# An antibody Fv against a bacterial WYL domain protein

The target is a bacterial WYL domain-containing protein, possibly a single domain of it. The site spans several strands and their neighbouring loops.

Target sequence: MQQTDIDKLLRTAIRECRLVAFMLDQRPRRGEPHDYGLIDGEARLFFYQTGGASSSGRPLGWRWAVLSRVSDLHLLSEHFAGTRPAPSGRHVKWDTLLATVSPRDTNMEHTDEA

Starting Fv: VH: EVQLQQSGTVLARPGASVKMSCEASGYTFTDYSMHWVKQRPGQGLEWIGAINTEDGKASYIQKFKGKAKLTAVTSTTSVYMELSSLTNEDSAVYYCTLQFDENGRAYWGQGTLVTVSA VL: EIVLTQSPVTLSVTPGDSVSLSCRASRDILAFLHWFQQTSHESPRLLIKYAKELESGIPSRFSGSGSGTDFTLSINSVETEDFGMYFCQQDIDQPYTFGGGTKLEIK

Co-folded model of the target and the binder:
Amino acid sequence: MQQTDIDKLLRTAIRECRLVAFMLDQRPRRGEPHDYGLIDGEARLFFYQTGGASSSGRPLGWRWAVLSRVSDLHLLSEHFAGTRPAPSGRHVKWDTLLATVSPRDTNMEHTDEA
Amino acid sequence: EVQLQQSGTVLARPGASVKMSCEASGYTFTDYSMHWVKQRPGQGLEWIGAINTEDGKASYIQKFKGKAKLTAVTSTTSVYMELSSLTNEDSAVYYCTLQFDENGRAYWGQGTLVTVSA
Amino acid sequence: EIVLTQSPVTLSVTPGDSVSLSCRASRDILAFLHWFQQTSHESPRLLIKYAKELESGIPSRFSGSGSGTDFTLSINSVETEDFGMYFCQQDIDQPYTFGGGTKLEIK
Repeated sequence: MQQTDIDKLLRTAIRECRLVAFMLDQRPRRGEPHDYGLIDGEARLFFYQTGGASSSGRPLGWRWAVLSRVSDLHLLSEHFAGTRPAPSGRHVKWDTLLATVSPRDTNMEHTDEA
Repeated sequence: EVQLQQSGTVLARPGASVKMSCEASGYTFTDYSMHWVKQRPGQGLEWIGAINTEDGKASYIQKFKGKAKLTAVTSTTSVYMELSSLTNEDSAVYYCTLQFDENGRAYWGQGTLVTVSA
Repeated sequence: EIVLTQSPVTLSVTPGDSVSLSCRASRDILAFLHWFQQTSHESPRLLIKYAKELESGIPSRFSGSGSGTDFTLSINSVETEDFGMYFCQQDIDQPYTFGGGTKLEIK
């Protein structure tokens, strides 16, 4: 999957509050993509893992994904409600924030006019 | 210590409705969606739908849209499934299930047998 | 809807035999494939999660393999308590579908 395909998919997922699934370090991950951007020239996703494996043995919770280590990214049909109470990726010092989840209102009818 | 306790056997007539329950304990009820699965006698497993226990939103496989209705009651940590316009095709065991909790475990209720007969 | 096709439908074996059960997905589900056992009229029991991760308390004679669309459950040296139904399930995306099952029966 090319980098431009990953960018378009993540922007769509975040805008529409849709879950994503992918491989990260040979482990399957499924979760809510919340914040996508650049830190020190490196593309990263801050997501809430709702399923899949993890090295800690705890499959749920906030996770970072360095996008160069992500493969097989899938956009899912399942939706999530929007921002979670905390922590939010909005408090992270991004060099460039490319996309971020809108507040919880109506995730099915949400439209960002960029 | 997680338990999913389901309501008892239901005998119903064609055309009626039935409402069954799944009471959850041993975890924070609003942290996990509850899923429902149908199994006809001697048959395989069929996913019906799920309800987000935090906001009450449900989703269903197409076959069960309009047939099943899922609701959640936080004060009693219970999920309900109502099946309407019953036919003998609705005679089955119905399970509620949680998959997976924060420790990676799956839980199934004991099942509710529904028998539809004239 | 993601279709899971299990084969064979029935597998007749003698205790001590080693067997493999197949589950094929209609599209890529990464490793979001789980195996369940149902040996009575009781609720299904989780054996393997995420294609190959053995659930706590499950004997090591069970193992899983595969990713993408082709998955296998292996039972090394079948024991008498292993006879029953085996189902695969995917949970990558809703609806979370099951395979039709494989019956493991004594020859």

All structures and binding outcomes here are computed, and none is measured. Numbering is sequential along each chain. Binder residues are marked heavy or light; unmarked residues are the target's. Each trial edits the working design, the best so far.

## The heavy loops and the light-chain core

Trial 1 changes heavy glutamate 54 to serine, phenylalanine 100 to histidine and asparagine 103 to aspartate, none in steady target contact. Predicted binding is essentially unchanged, so the starting design stays. The replacements also make no steady contact.

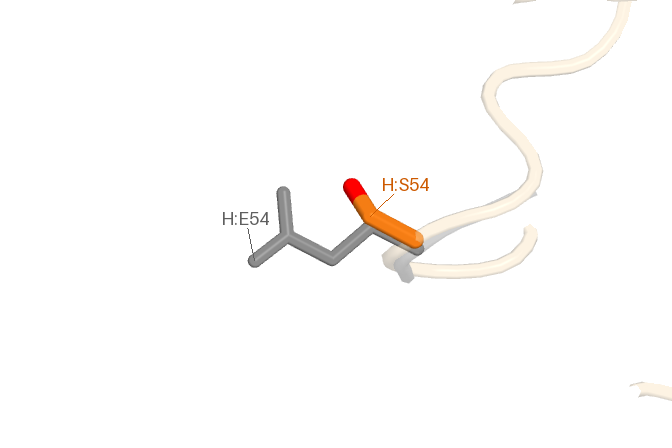
Heavy glutamate 54 to serine, with no target residue near enough to draw; close-ups show old side chains gray, new ones orange and target residues blue. These views use one predicted model apiece and draw its polar contacts as dashes; some don't hold up in repeat predictions, and the text doesn't count them.

Trial 2 changes heavy tyrosine 32 to phenylalanine, and light leucine 30 to phenylalanine, aspartate 91 to glutamine and aspartate 93 to serine. Heavy Tyr32 grazes Leu60; light Leu30 lies against Ala21, Phe22, Met23, Asp72 and His74; light Asp91 hydrogen-bonds to Arg30 through its backbone, and light Asp93 to Ser77 and Glu78. The variant underperforms badly in silico. It cannot be placed reliably, perhaps because two extensive contacts change together.

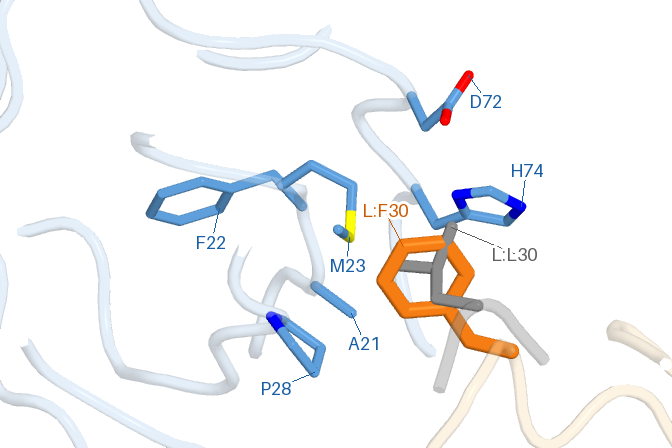
Light leucine 30 to phenylalanine beside Ala21, Phe22, Met23 and His74.

Trial 3 changes light aspartate 28 to asparagine, leucine 30 to aspartate, alanine 31 to aspartate and isoleucine 92 to proline. These touch His74, the Ala21–Met23 strand, Pro28 and Ala21, respectively. Predicted binding is sharply reduced. No dependable complex emerges; charges probably suit this largely nonpolar patch poorly.

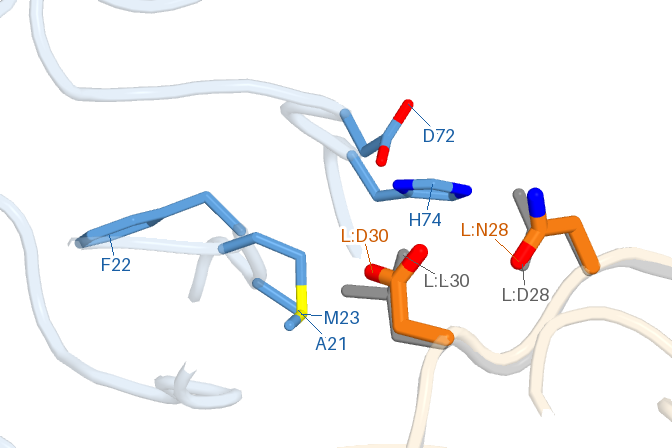
Light leucine 30 to aspartate and aspartate 28 to asparagine, overlaid on the earlier pose near Met23, Asp72 and His74.

Trial 4 changes heavy aspartate 55 to glutamine, and light aspartate 93 to asparagine and glutamine 94 to serine. Only light Asp93 is firmly engaged, at Leu76–Glu78. The modelled interaction gets weaker. Light Asn93 still bonds to Ser77 but loses the packing and backbone hydrogen bonds, suggesting that a carboxylate better accepts the loop's amide hydrogens.

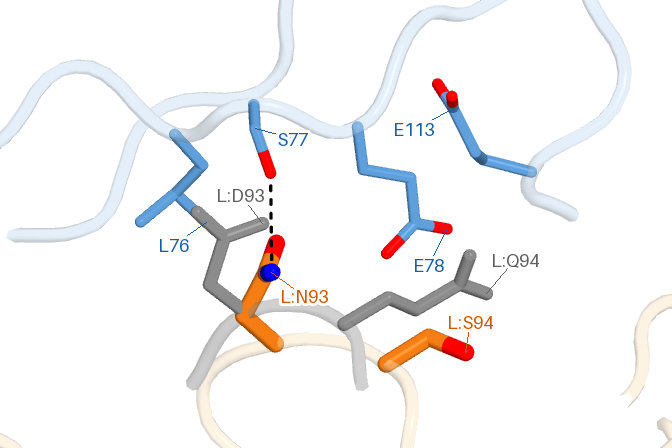
Light aspartate 93 to asparagine and glutamine 94 to serine beside Leu76, Ser77 and Glu78.

## The surface around Pro28 and Gly52

Trial 5 changes light leucine 30 to tyrosine, tyrosine 50 to serine and glutamine 94 to histidine. Light Leu30 covers the Ala21–Met23 strand, light Tyr50 rests on Pro28 and bonds to the Gly52 backbone, and light Gln94 brushes Ser77 and Glu78. The variant is predicted to bind far worse. Its placement is too uncertain to interpret.

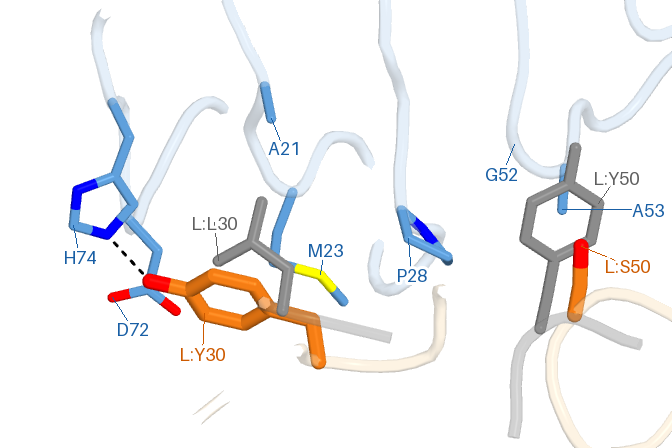
Light leucine 30 to tyrosine and tyrosine 50 to serine near Met23, Pro28 and Gly52.

Trial 6 changes heavy asparagine 103, which lacks steady contact, to tyrosine, and light leucine 30 to threonine and tyrosine 50 to tryptophan, at the same two patches. Predicted binding falls steeply. Light Thr30 bonds to His74 but covers less surface, while light Trp50 packs without the Gly52 bond. Either loss could matter.

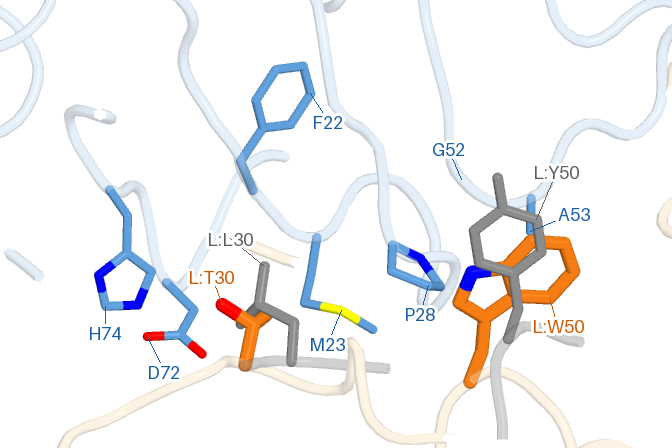
Light leucine 30 to threonine and tyrosine 50 to tryptophan near Met23, Pro28, Gly52 and His74.

Trial 7 changes heavy glutamate 54 to tryptophan, glutamate 102 to leucine and asparagine 103 to methionine, and light tyrosine 50 to asparagine. Heavy Glu102 pairs with Arg58 and light Tyr50 holds Pro28 and Gly52; the others lack steady partners. The modelled interaction gets much weaker. Heavy Met103 reaches Gly57, apparently poor compensation for losing the salt bridge and the Gly52 bond.

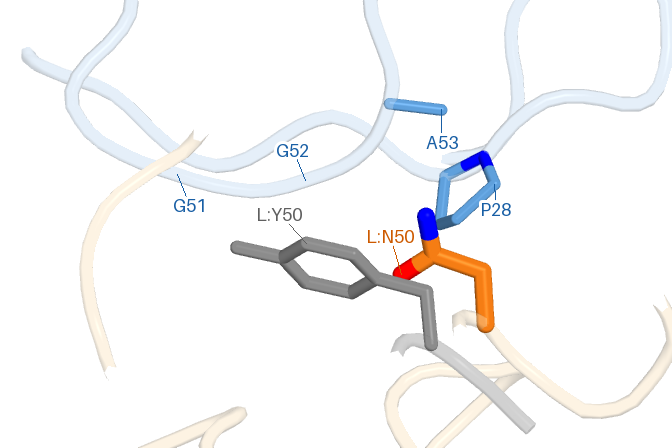
Light tyrosine 50 to asparagine beside Pro28 and Gly52.

Trial 8 changes light phenylalanine 32 to arginine, tyrosine 50 to arginine and isoleucine 92 to leucine. Light Phe32 lies along Pro28–Arg30 and shares Gly52 with light Tyr50, while light Ile92 touches Ala21. These edits are predicted to impair binding severely. No reliable pose results, plausibly because positive charges replace rings beside Arg29 and Arg30.

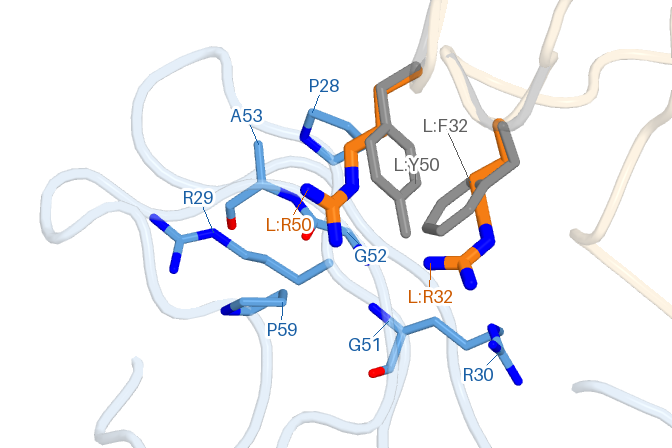
Light phenylalanine 32 and tyrosine 50 to arginine, overlaid on the earlier pose near Pro28, Arg29, Arg30 and Gly52.

## The heavy-chain face and the Gly52–Leu60 loop

Trial 9 changes heavy serine 33 to isoleucine, lysine 57 to arginine and alanine 58 to methionine, all without steady contacts, and light glutamine 94, skimming Ser77 and Glu78, to threonine. The variant outperforms in silico and becomes the working design. The pose shifts: heavy Arg57 meets His110, heavy Tyr32 meets Pro59, and heavy Ile33 just reaches Leu60. Broader heavy-chain contact may explain the gain.

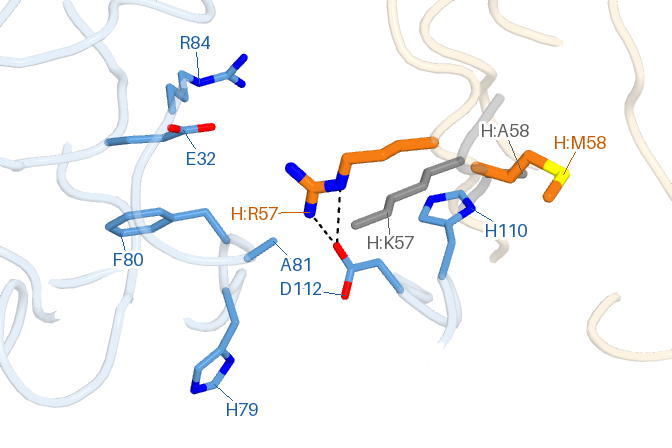
Heavy lysine 57 to arginine and alanine 58 to methionine, overlaid on the new pose near Glu32, Arg84, His110 and Asp112.

Trial 10 changes heavy glutamate 102, now against Gly57, to aspartate; light glutamate 55, without steady contact, to glutamine; and light tyrosine 96, bonded to Arg30, to phenylalanine. Predicted binding is improved, and all three edits carry forward. Heavy Asp102 pairs with Arg27 and bonds to the Ser54 backbone, while light Phe96 packs against Arg30. The shorter acid seems well placed to hold strand and loop together.

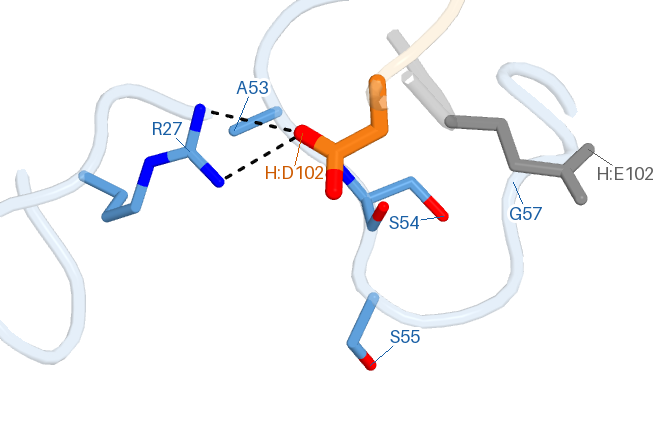
Heavy glutamate 102 to aspartate, overlaid on the new pose near Arg27, Ser54 and Gly57.

Trial 11 changes heavy glycine 56 to arginine, arginine 57 to asparagine and aspartate 102 to tyrosine, and light threonine 94 to valine. The first has no steady partner; the others engage His110, Arg27 and Ser54, and Glu78, respectively. Predicted binding holds about level, and the working design stays. Heavy Tyr102 packs against Gly57 and the Arg27 salt bridges vanish; the contacts do not explain why this costs so little.

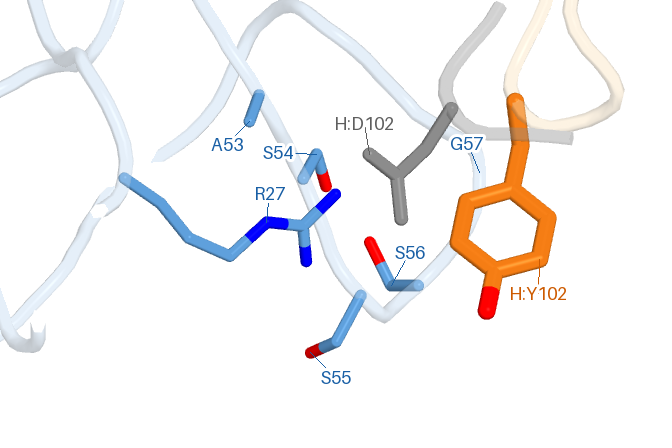
Heavy aspartate 102 to tyrosine near Arg27, Ser54 and Gly57.

Trial 12 changes heavy phenylalanine 100 to isoleucine and glycine 104 to aspartate, neither in steady contact, and light alanine 31, grazing Met23, to valine. The modelled interaction gets stronger, and this becomes the working design. Light Val31 packs between Met23 and Pro28, heavy Gln99 bonds to the Thr50 backbone, and heavy Gln99 and Asp101 settle against Pro59. Tighter packing on both chains may contribute.

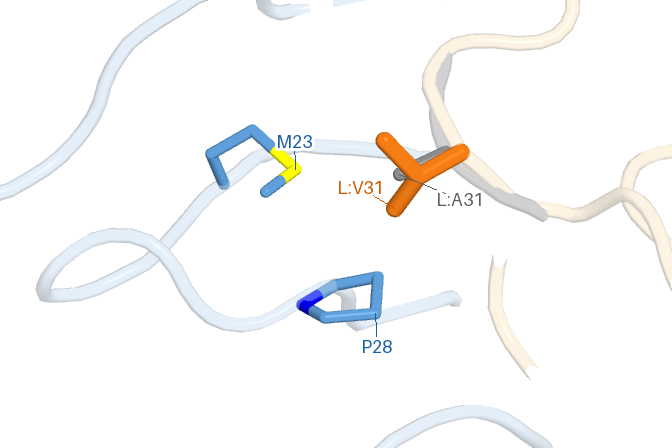
Light alanine 31 to valine beside Met23 and Pro28.

Trial 13 changes heavy methionine 58 to threonine, glutamine 99 to methionine, isoleucine 100 to phenylalanine and aspartate 102 to glutamate. These touch Asp112, Thr50 and Pro59, Gly52 (faintly), and Arg27, Ala53 and Ser54, respectively. The variant is predicted to bind worse. Heavy Glu102 keeps the Arg27 bridge, but the Thr50 and Ser54 backbone bonds disappear, probably loosening the loop.

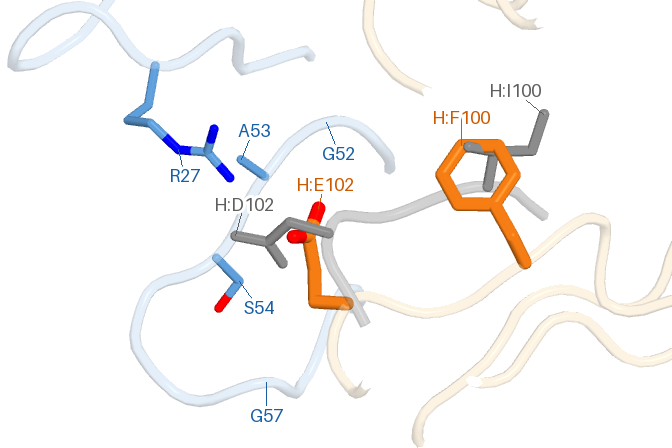
Heavy aspartate 102 to glutamate and isoleucine 100 to phenylalanine near Arg27, Gly52 and Ser54.

Trial 14 changes heavy isoleucine 33, on Leu60, to alanine, and again heavy methionine 58, on Asp112, to threonine and aspartate 102, at Arg27 and Ser54, to glutamate. It underperforms in silico. Here heavy Glu102 loses Arg27 too, and heavy Ala33 scarcely reaches Leu60. The two shared edits are suspects, though neither is isolated.

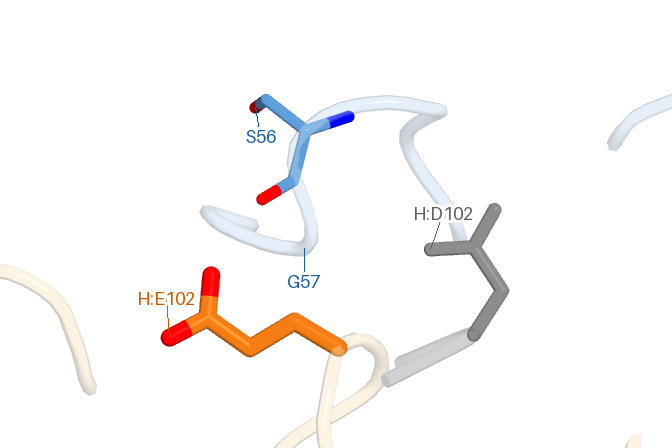
Heavy aspartate 102 to glutamate, overlaid on the new pose near Ser56 and Gly57.

## Around Glu78 and Glu32

Trial 15 changes heavy serine 59, brushing Glu113, to asparagine; light tyrosine 50, on Pro28 and Gly52, to serine; and light threonine 94, on Glu78, to lysine. Predicted binding is reduced. Light Lys94 gains a salt bridge with Glu78, but light Ser50 hardly reaches Pro28, and the lost ring likely matters more.

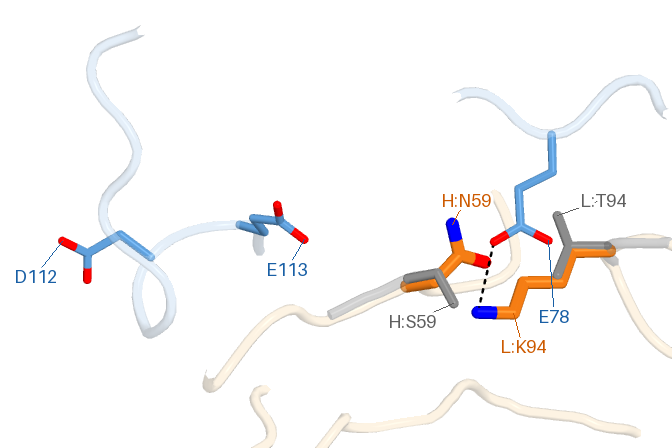
Light threonine 94 to lysine and heavy serine 59 to asparagine near Glu78 and Glu113.

Trial 16 changes heavy arginine 57, now paired with Glu32, to tryptophan; light valine 31, between Met23 and Pro28, to tyrosine; and light aspartate 93, at Leu76–Glu78, to asparagine. The set is predicted to impair binding greatly. The Glu32 bridge goes, light Asn93 again loses the backbone bonds, and light Tyr31 may crowd light Leu30, which leaves Phe22 and Asp72.

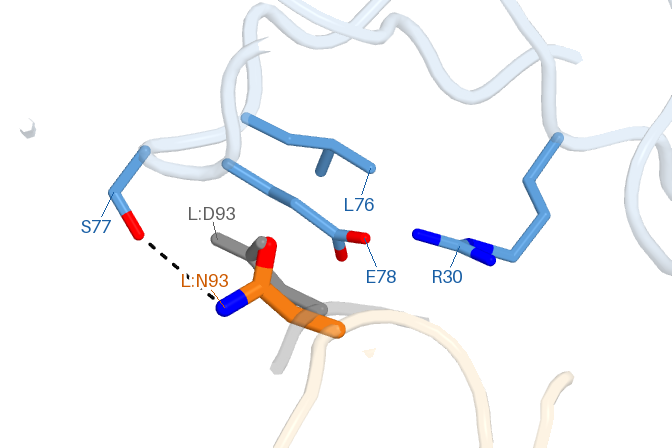
Light aspartate 93 to asparagine beside Leu76, Ser77 and Glu78.

Trial 17 changes heavy isoleucine 33 to valine, arginine 57 to methionine and glutamine 99 to glutamate, and light aspartate 28 to tyrosine. Their partners are Leu60, Glu32, Thr50 and Pro59, and His74, respectively. The modelled interaction weakens. Heavy Met57 finds Met108 and light Tyr28 bonds to Asp72, apparently not offsetting the lost Glu32 and Thr50 links.

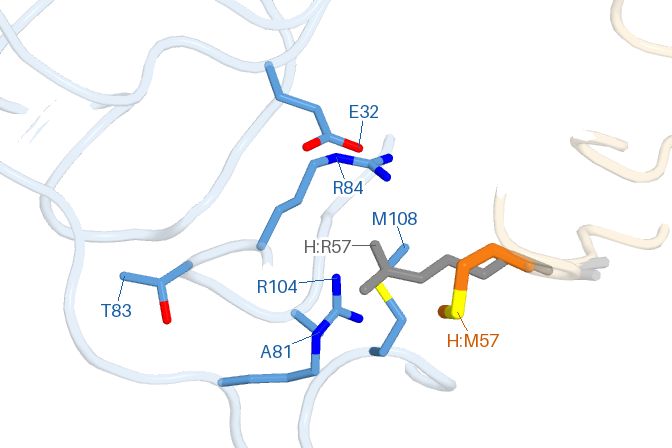
Heavy arginine 57 to methionine near Glu32, Arg84, Arg104 and Met108.

Trial 18 changes heavy threonine 30 to isoleucine and serine 59 to asparagine, which skim Leu60 and Glu113, and light tyrosine 50, on Pro28 and Gly52, to valine. The variant is predicted to bind less well. Heavy Asn59 bonds to Glu78, but light Val50 loses Gly52 and most contact with Pro28, the likelier influence.

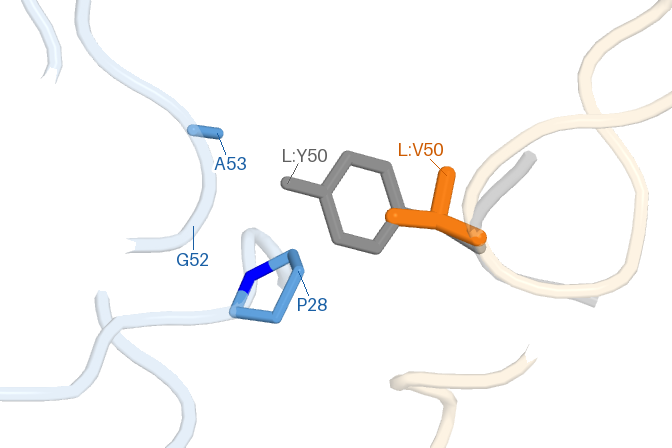
Light tyrosine 50 to valine beside Pro28, Gly52 and Ala53.

## The whole interface

The best design comes from trial 12 and combines the edits of trials 9, 10 and 12. Its interface is confidently modelled, and it is predicted to bind far better than the start.

Final Fv: VH: EVQLQQSGTVLARPGASVKMSCEASGYTFTDYIMHWVKQRPGQGLEWIGAINTEDGRMSYIQKFKGKAKLTAVTSTTSVYMELSSLTNEDSAVYYCTLQIDDNDRAYWGQGTLVTVSA VL: EIVLTQSPVTLSVTPGDSVSLSCRASRDILVFLHWFQQTSHESPRLLIKYAKELQSGIPSRFSGSGSGTDFTLSINSVETEDFGMYFCQQDIDTPFTFGGGTKLEIK

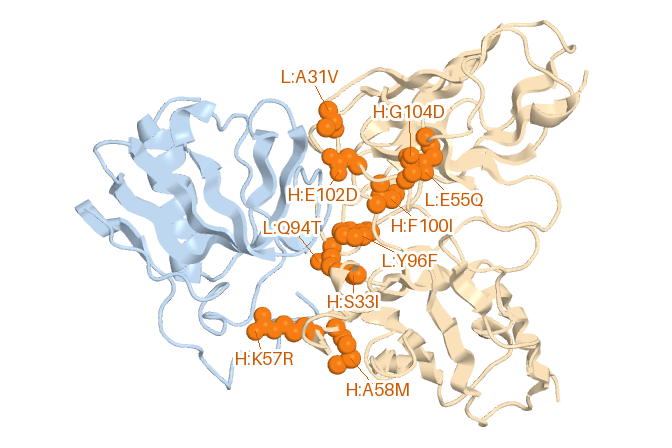
The final complex, with the target pale blue, the binder pale orange and changed side chains as orange spheres.

The predictions favor a nonpolar light-chain core: leucine at light 30 on Ala21–Met23, a compact valine at light 31, and phenylalanine at light 32 along Pro28–Arg30. Light 50 appears to need tyrosine, whose ring covers Pro28 while it hydrogen-bonds to Gly52. Light 93 favors aspartate for the Ser77–Glu78 backbone, despite the like charge nearby.

On the heavy chain, they favor isoleucine 33 against Leu60, arginine 57 towards Glu32, methionine 58 against Asp112, glutamine 99 at Thr50 and aspartate 102 between Arg27 and Ser54. These preferences are less certain: edits always come in groups, and one variant replaces heavy 57 and 102 without predicted loss.

The predictions disfavor replacing light Leu30, Tyr50 or Asp93, putting charges or bulkier rings into the nonpolar core, and giving up backbone hydrogen bonds for new contacts at the rim.